Engineer: The binder is a nanobody, and the surface it covers on ribosomal protein L24 from Agaricomycotina is made of strands and loops, with a short helical stretch at one edge. Lysines and arginines are plentiful there, with a few acidic and greasy side chains between them. These are the sequences.
Target, ribosomal protein L24: MSSPLSKELRSKHTTRSLPIRKDDEVLIVRGKYKGREGKVTQVYRKKWVIHVERVHVEKSNAATVPVGIHPSNVVITNLKLDSDRRAILERKGSKESAKTEKKESGDVEMVE
Starting nanobody: QVKLQESGGGLVQPGGSLRLSCASSVPVSSWLRMGWYRQAPGKQRELVAGITSGGGTYYADSVKGRFTISRDDAKNTVFLQMNSLTTEDTAVYYCNAFRYEDDELDYYWGQGTQVTVSS

Predicted structure:
Amino acid sequence: MSSPLSKELRSKHTTRSLPIRKDDEVLIVRGKYKGREGKVTQVYRKKWVIHVERVHVEKSNAATVPVGIHPSNVVITNLKLDSDRRAILERKGSKESAKTEKKESGDVEMVE
Amino acid sequence: QVKLQESGGGLVQPGGSLRLSCASSVPVSSWLRMGWYRQAPGKQRELVAGITSGGGTYYADSVKGRFTISRDDAKNTVFLQMNSLTTEDTAVYYCNAFRYEDDELDYYWGQGTQVTVSS
């Protein structure tokens, strides 16, 4: 369940997308809520949606309910970094480099 | 070259008002979203308000009801009307805007304008 990175983050981390996580910051780029931004408050991998801070609808009983946003409709603008996330970024960067070299040599370096 | 230029900051007493402006060197309708962030000394930059290309507005909880964001397409300018100011509103206010073209999201920041609320 992945979302694209912003242009700045793509350059910084040499990858185009990441699995989206709680506390990442996103901008909604398609759909009814296009242009809205906020922190990811929940990720529902089974339902293939996320909730974004302050993106709600009001029910007839005046309660507010979070809107489900599909990850393909958002772009990550700021990453929540921890050790797991840093390891993923490092592996994806290595994989991109190794893939380029593999195309030339035909061999695969299985340990990075 | 895309530029965002803030103006309207200054010194104001608690309970007072200020109106910030952000002039855009390109049509404001071309931005996916324009908005305002602020950063107080020793604190992280935080959202204040935004206005989408479709005209929808949104606000941080701390300013809702006191601040109003608007845009004037003819002037290529976004405004932030700030009412009922308190010392907690003291910060550098930054205009920013997001552009989404060819499946790439990019963003731009202004230089910032100082707002100081003190008696």

Analyst: Both the structures and the binding outcomes here are computed estimates from predicted interfaces; nothing has been measured. The starting design is the first incumbent, and each mutant is compared with the incumbent of its moment.

Engineer: Start in CDR2. What does Y58→L do?

Analyst: Computed binding goes down sharply, so the incumbent stays. Y58 lies against the target's R36 and E37 and hydrogen-bonds to E37. With leucine, the model finds no dependable placement for the side chain. Leucine cannot form that hydrogen bond, which may be much of the loss.

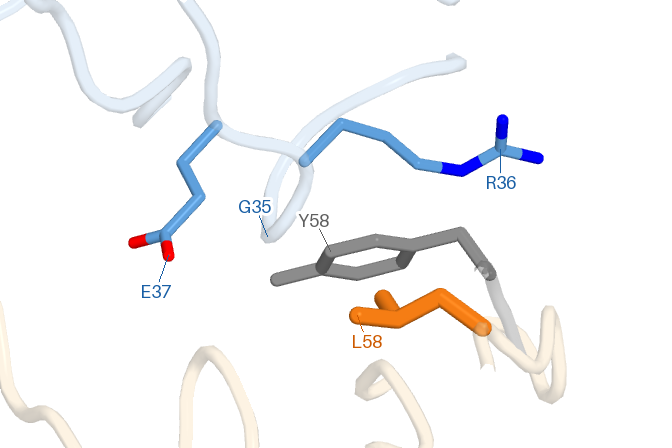
Y58→L beside the target's G35, R36 and E37, with the old side chain gray, the new one orange and the target's residues blue. These views use one predicted model apiece and draw its polar contacts as dashes; the description keeps to bonds found in a majority of the models.

Engineer: Next, a double mutant: L32→D in CDR1 with D103→Y in CDR3.

Analyst: It ranks worse, and the incumbent stays. L32 rests on the target's L27, V29, K34 and G35. D32 keeps only K34, now through a salt bridge. Residue 103 has little contact either way, but nearby binder residues Y100, E104 and L105 lose contacts with the target's R30 and K7. One new charge pair probably doesn't repay the lost greasy contact, though the two edits aren't separated.

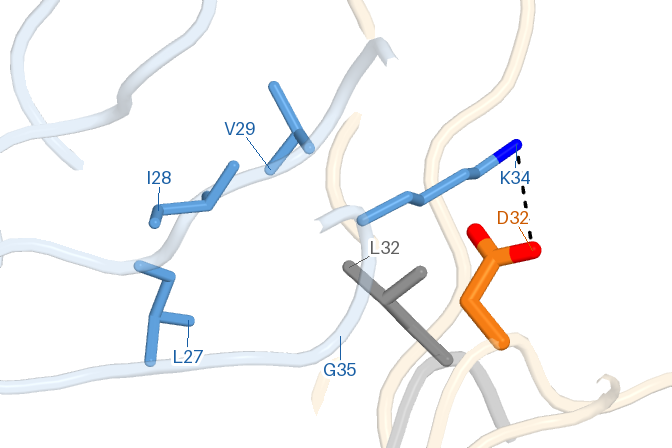
L32→D, with the target's L27, I28, V29, K34 and G35 drawn.

Engineer: Now E104→L, in CDR3.

Analyst: This one comes out ahead in the prediction and becomes the incumbent. E104 lies against the target's K7 without a salt bridge; L104 touches both K7 and R10. Lysine and arginine have long carbon chains beneath their charges, and leucine may simply cover those better.

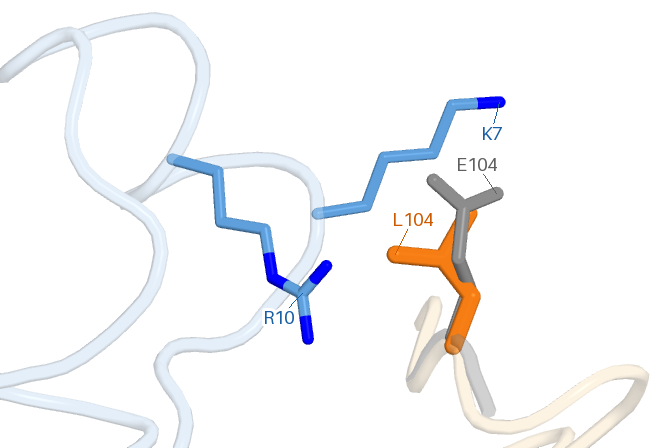
E104→L, with the target's K7 and R10 drawn.

Engineer: On that new incumbent, D106→T, two positions further along CDR3?

Analyst: It is strongly disfavored by the calculation, so E104→L remains the incumbent. D106 forms a salt bridge with the target's K7, while T106 only touches that lysine. L32 also loses its contacts with L27, V29 and G35. Threonine has no charge to pair with K7, a likely part of the drop in this background.

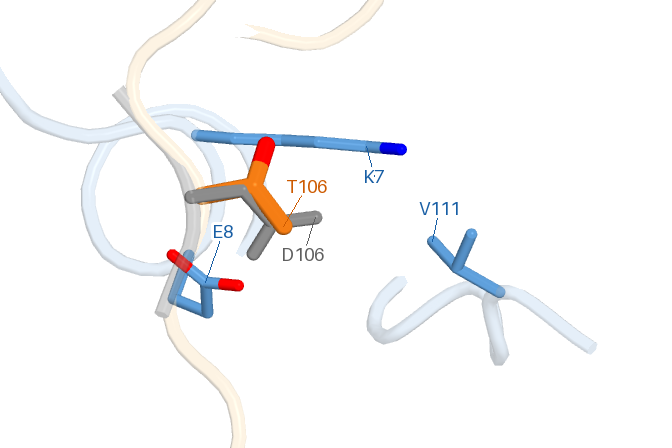
D106→T, with the target's K7, E8 and V111 drawn.

Engineer: Back to CDR2, with arginine this time: Y58→R.

Analyst: Predicted to be deleterious, though less severely than leucine there; no change of incumbent. R58 gives up the hydrogen bonds to E37 and to the backbone of G35. It reaches R54 instead, bonding to its backbone, but sits near the positive charges of R36 and R54. Repulsion between like charges is a reasonable suspect.

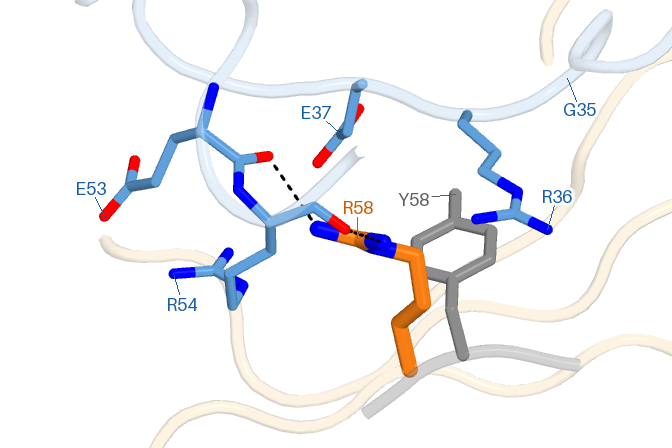
Y58→R, with the target's G35, R36, E37, E53 and R54 drawn.

Engineer: And D106→Q, which is polar and longer than threonine?

Analyst: Computed binding falls a long way, and the incumbent holds. The salt bridge between D106 and the target's K7 disappears, and Q106 has no placement the model trusts. Glutamine is polar but uncharged, so it can't restore that pairing.

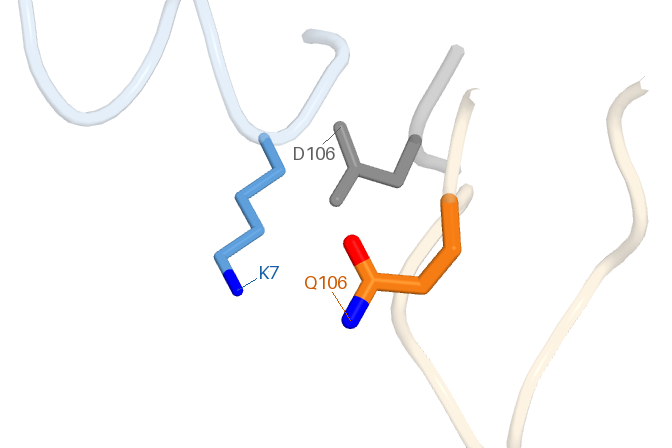
D106→Q, with the target's K7 drawn.

Engineer: What about the other CDR3 aspartate, D103→S?

Analyst: Predicted to be neutral, so the incumbent is kept. In this incumbent D103 has a salt bridge with the target's R30; S103 merely grazes R10. Losing the bridge costs almost nothing in the calculation, perhaps because charges exposed to water gain little by pairing.

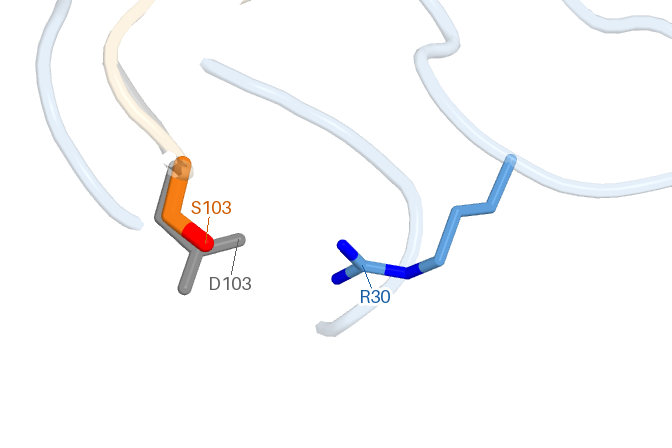
D103→S, with the target's R30 drawn.

Engineer: Another pair: S53→D in CDR2, and L104→E, which puts the starting glutamate back.

Analyst: It ranks far worse, and the incumbent stands. E104 has only a marginal contact with the target's K7 and none with R10, while D106 loses its salt bridge to K7. S53 had little contact with K34, and D53 has no lasting one. Losing leucine's coverage fits the earlier gain at 104, but the share owed to S53→D is unknown.

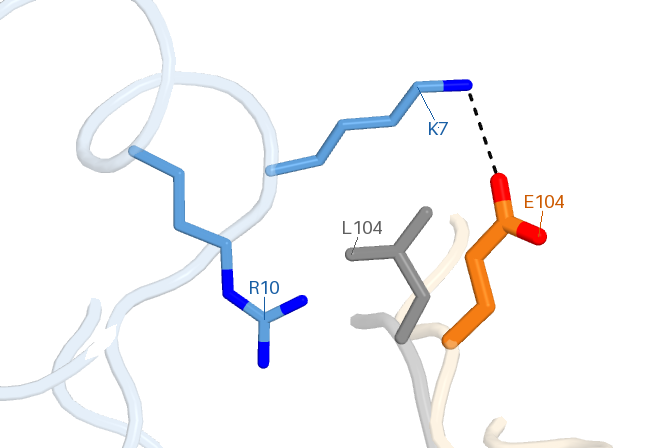
L104→E, with the target's K7 and R10 drawn.

Engineer: Then L32→Y in CDR1 together with L105→S in CDR3.

Analyst: Heavily disfavored by the calculation; the incumbent is unchanged. L32 covers the target's L27, V29, K34 and G35. L105 rests on S6, L27 and V75 and pairs backbone to backbone with K7. Neither replacement gets a reliable placement. Serine is small and polar, a poor stand-in for leucine on a greasy patch, but the pair can't be divided into separate effects.

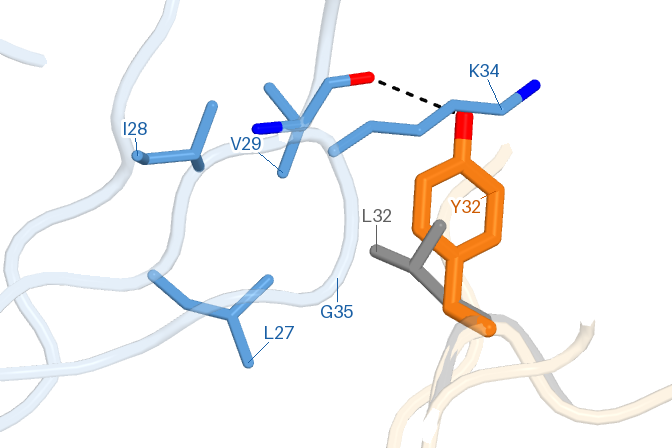
L32→Y, with the target's L27, I28, V29, K34 and G35 drawn.

Engineer: At the end of the CDR3 contact, Y107→T?

Analyst: Computed binding goes up, and this mutant is the new incumbent. The contacts don't explain why: Y107 hydrogen-bonds to the target's E8 and lies against it, whereas T107 hardly meets E8. The one listed gain is L47, a framework residue of the binder, touching E37.

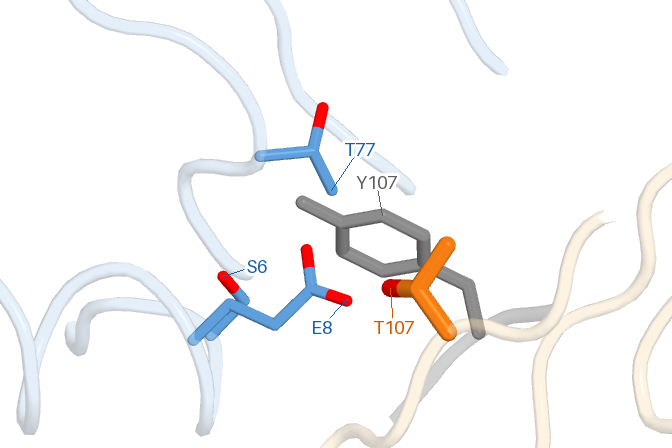
Y107→T, with the target's S6, E8 and T77 drawn.

Engineer: With T107 in place, try F98→N and D106→T together, both in CDR3.

Analyst: The pair is favored by the calculation and becomes the incumbent. N98 keeps F98's contact with the target's L27 but drops T77, and T106 gives up the salt bridge to K7. Meanwhile R33 gains contacts with L27 and E37, which may help offset the losses. D106→T did badly when residues 98 and 107 were still aromatic, so its effect seems to depend on its surroundings. Neither edit can claim the gain alone.

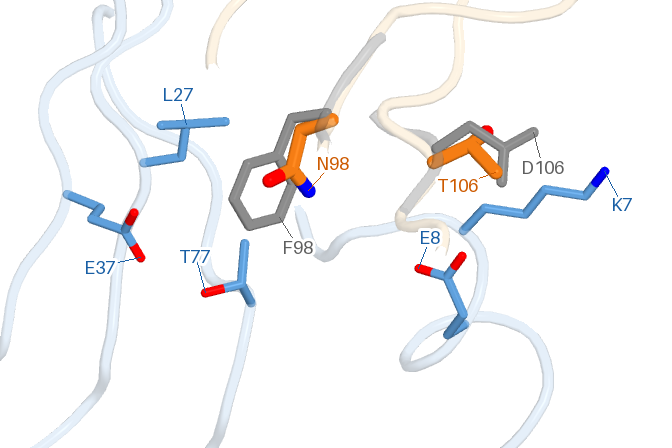
F98→N and D106→T, with the target's K7, E8, L27, E37 and T77 drawn.

Engineer: R33 is in CDR1. What happens with R33→T?

Analyst: A large predicted loss, so the incumbent stays. R33 forms a salt bridge with the target's E37 and lies over L27, G35 and E37. T33 has no trusted placement. Threonine is short and uncharged, so it can supply neither the charge nor the reach.

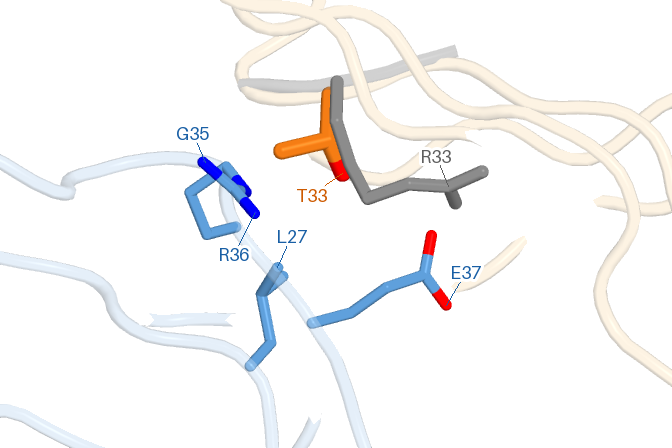
R33→T, laid onto the earlier design's pose, with the target's L27, G35, R36 and E37 drawn.

Engineer: N98→Q keeps the same amide group on a longer side chain. Does it matter?

Analyst: It comes out far behind in the prediction, and the incumbent is retained. N98 touches the target's L27; Q98 has no dependable position, so there are no new contacts to explain the drop. With the chemistry so similar, the extra length is the natural suspect.

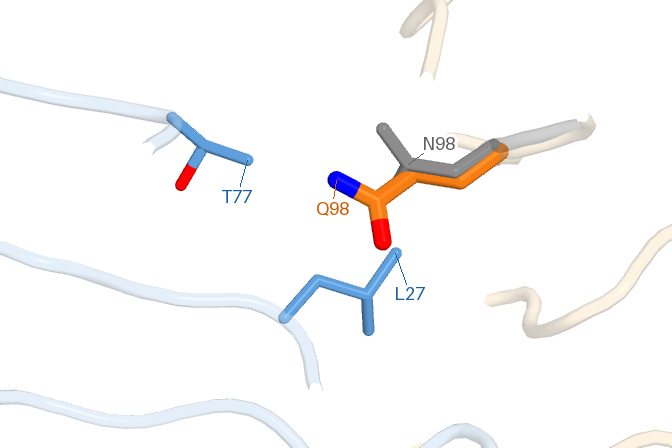
N98→Q, laid onto the earlier design's pose, with the target's L27 and T77 drawn.

Engineer: A conservative one, then: L105→M in CDR3.

Analyst: Little changes in computed binding, and the incumbent stays. M105 keeps everything L105 had: the backbone pairing with the target's K7 and the packing on L27 and V75. Both side chains are greasy and similar in size, which fits the tie.

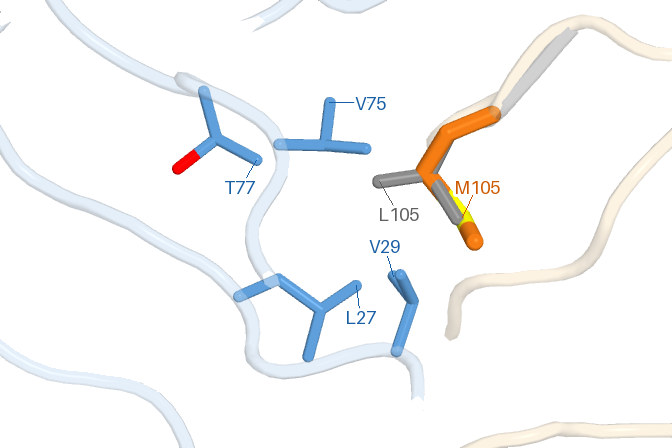
L105→M, with the target's L27, V29, V75 and T77 drawn.

Engineer: Now reverse the charge in CDR1: R33→E, with Y59→N in CDR2.

Analyst: Predicted to be strongly deleterious; the incumbent is not replaced. The salt bridge from R33 to the target's E37 is gone, and neither new residue is placed reliably. E33 would bring a negative charge towards E37, so repulsion is likely. Y59 only brushed R54, but its share remains untested.

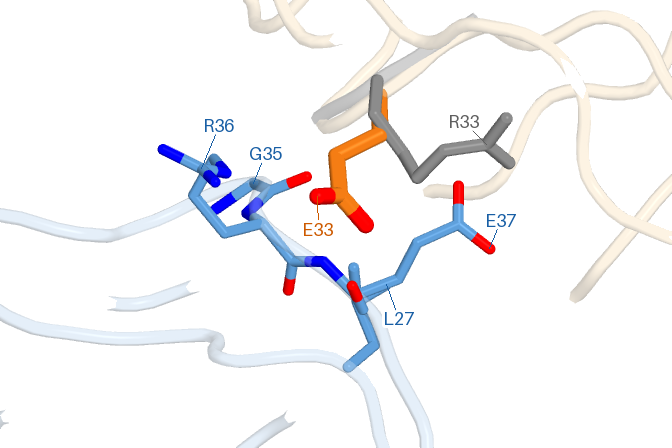
R33→E, laid onto the earlier design's pose, with the target's L27, G35, R36 and E37 drawn.

Engineer: And Y100→I, in CDR3?

Analyst: It ranks about level, so the incumbent remains. Y100 packs on the target's V29, while I100 has no lasting contact. In this background, that tyrosine contact seems to contribute little to predicted binding.

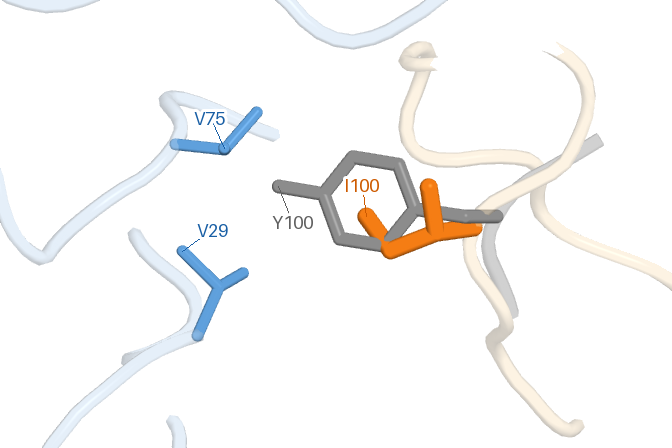
Y100→I, with the target's V29 and V75 drawn.

Engineer: Does T107→Y, restoring the starting tyrosine, still matter now that 98 and 106 have changed?

Analyst: Very much: computed binding drops steeply, and the incumbent stays. T107 now hydrogen-bonds to the target's E8 through both backbone and side chain. Y107 keeps the backbone bond, loses the side-chain one and leans on T77. The smaller polar residue may suit this spot better.

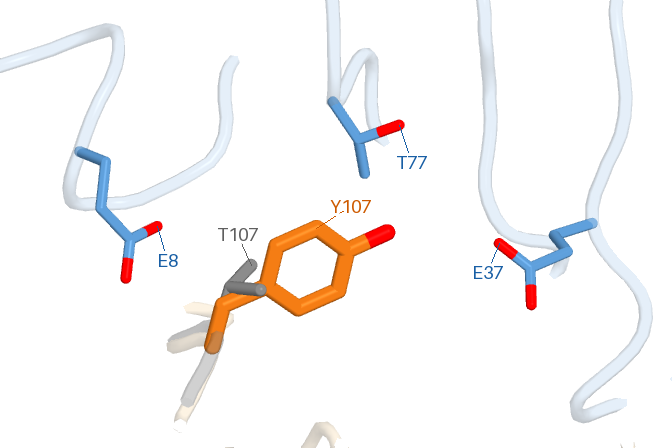
T107→Y, with the target's E8, E37 and T77 drawn.

Engineer: One more pair: R33→V in CDR1 with N98→I in CDR3.

Analyst: It ranks far worse, leaving the incumbent in place. R33's salt bridge to the target's E37 and N98's contact with L27 are both lost, with no reliable placement for either replacement. Valine can't pair with E37's charge, but what N98→I adds can't be told apart.

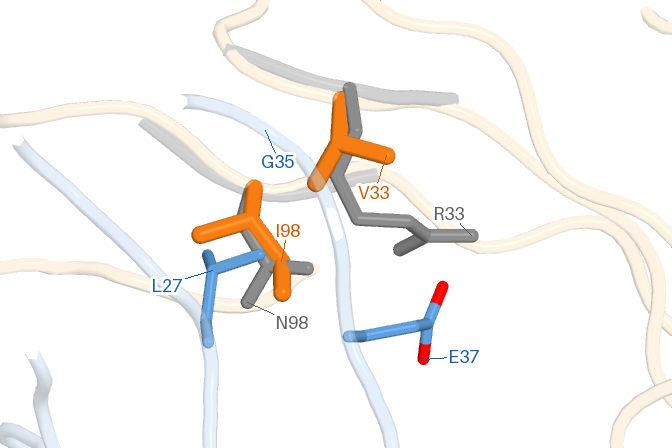
R33→V and N98→I, laid onto the earlier design's pose, with the target's L27, G35 and E37 drawn.

Engineer: Which design is best overall?

Analyst: The incumbent carrying E104→L, Y107→T, F98→N and D106→T. It ranks far better than the starting design in the prediction, with a confidently modelled interface.
Final nanobody: QVKLQESGGGLVQPGGSLRLSCASSVPVSSWLRMGWYRQAPGKQRELVAGITSGGGTYYADSVKGRFTISRDDAKNTVFLQMNSLTTEDTAVYYCNANRYEDDLLTTYWGQGTQVTVSS

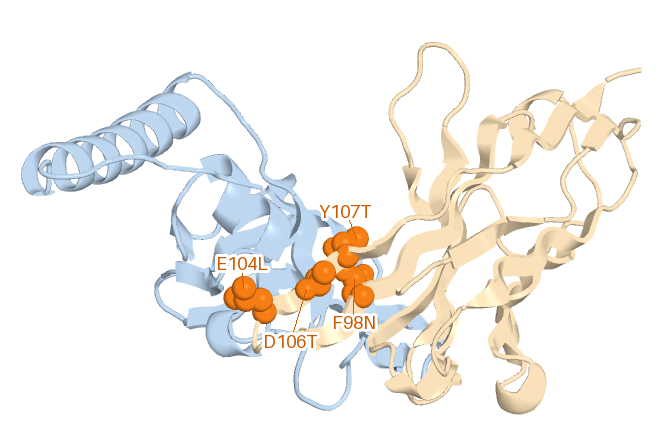
The whole final complex, with the target pale blue, the binder pale orange and the side chains that differ from the start as orange spheres.

Engineer: So what does this target want from a binder?

Analyst: The predictions favor a positive charge facing the target's E37: keep R33, since every replacement tried there ranks far worse, though two came with partners. Keep Y58 as well, which bonds to E37; both leucine and arginine lose that bond and rank lower.

Over the target's L27, V29 and V75, they favor greasy side chains at 32 and 105. Methionine matches leucine at 105, while the polar swaps at these positions were tested only in pairs. Leucine at 104 suits K7 and R10.

At 107, threonine beats tyrosine in both backgrounds tested. Asparagine at 98 is favored alongside T106, and lengthening it to glutamine is costly. Treat 106 with care: threonine there ranks badly beside Y107, yet belongs to the best design beside N98 and T107. Positions 100 and 103 look tolerant of the single changes tried.

What to avoid is a negative charge near E37, added positive charge beside R36 and R54, and judging an edit by its contacts alone.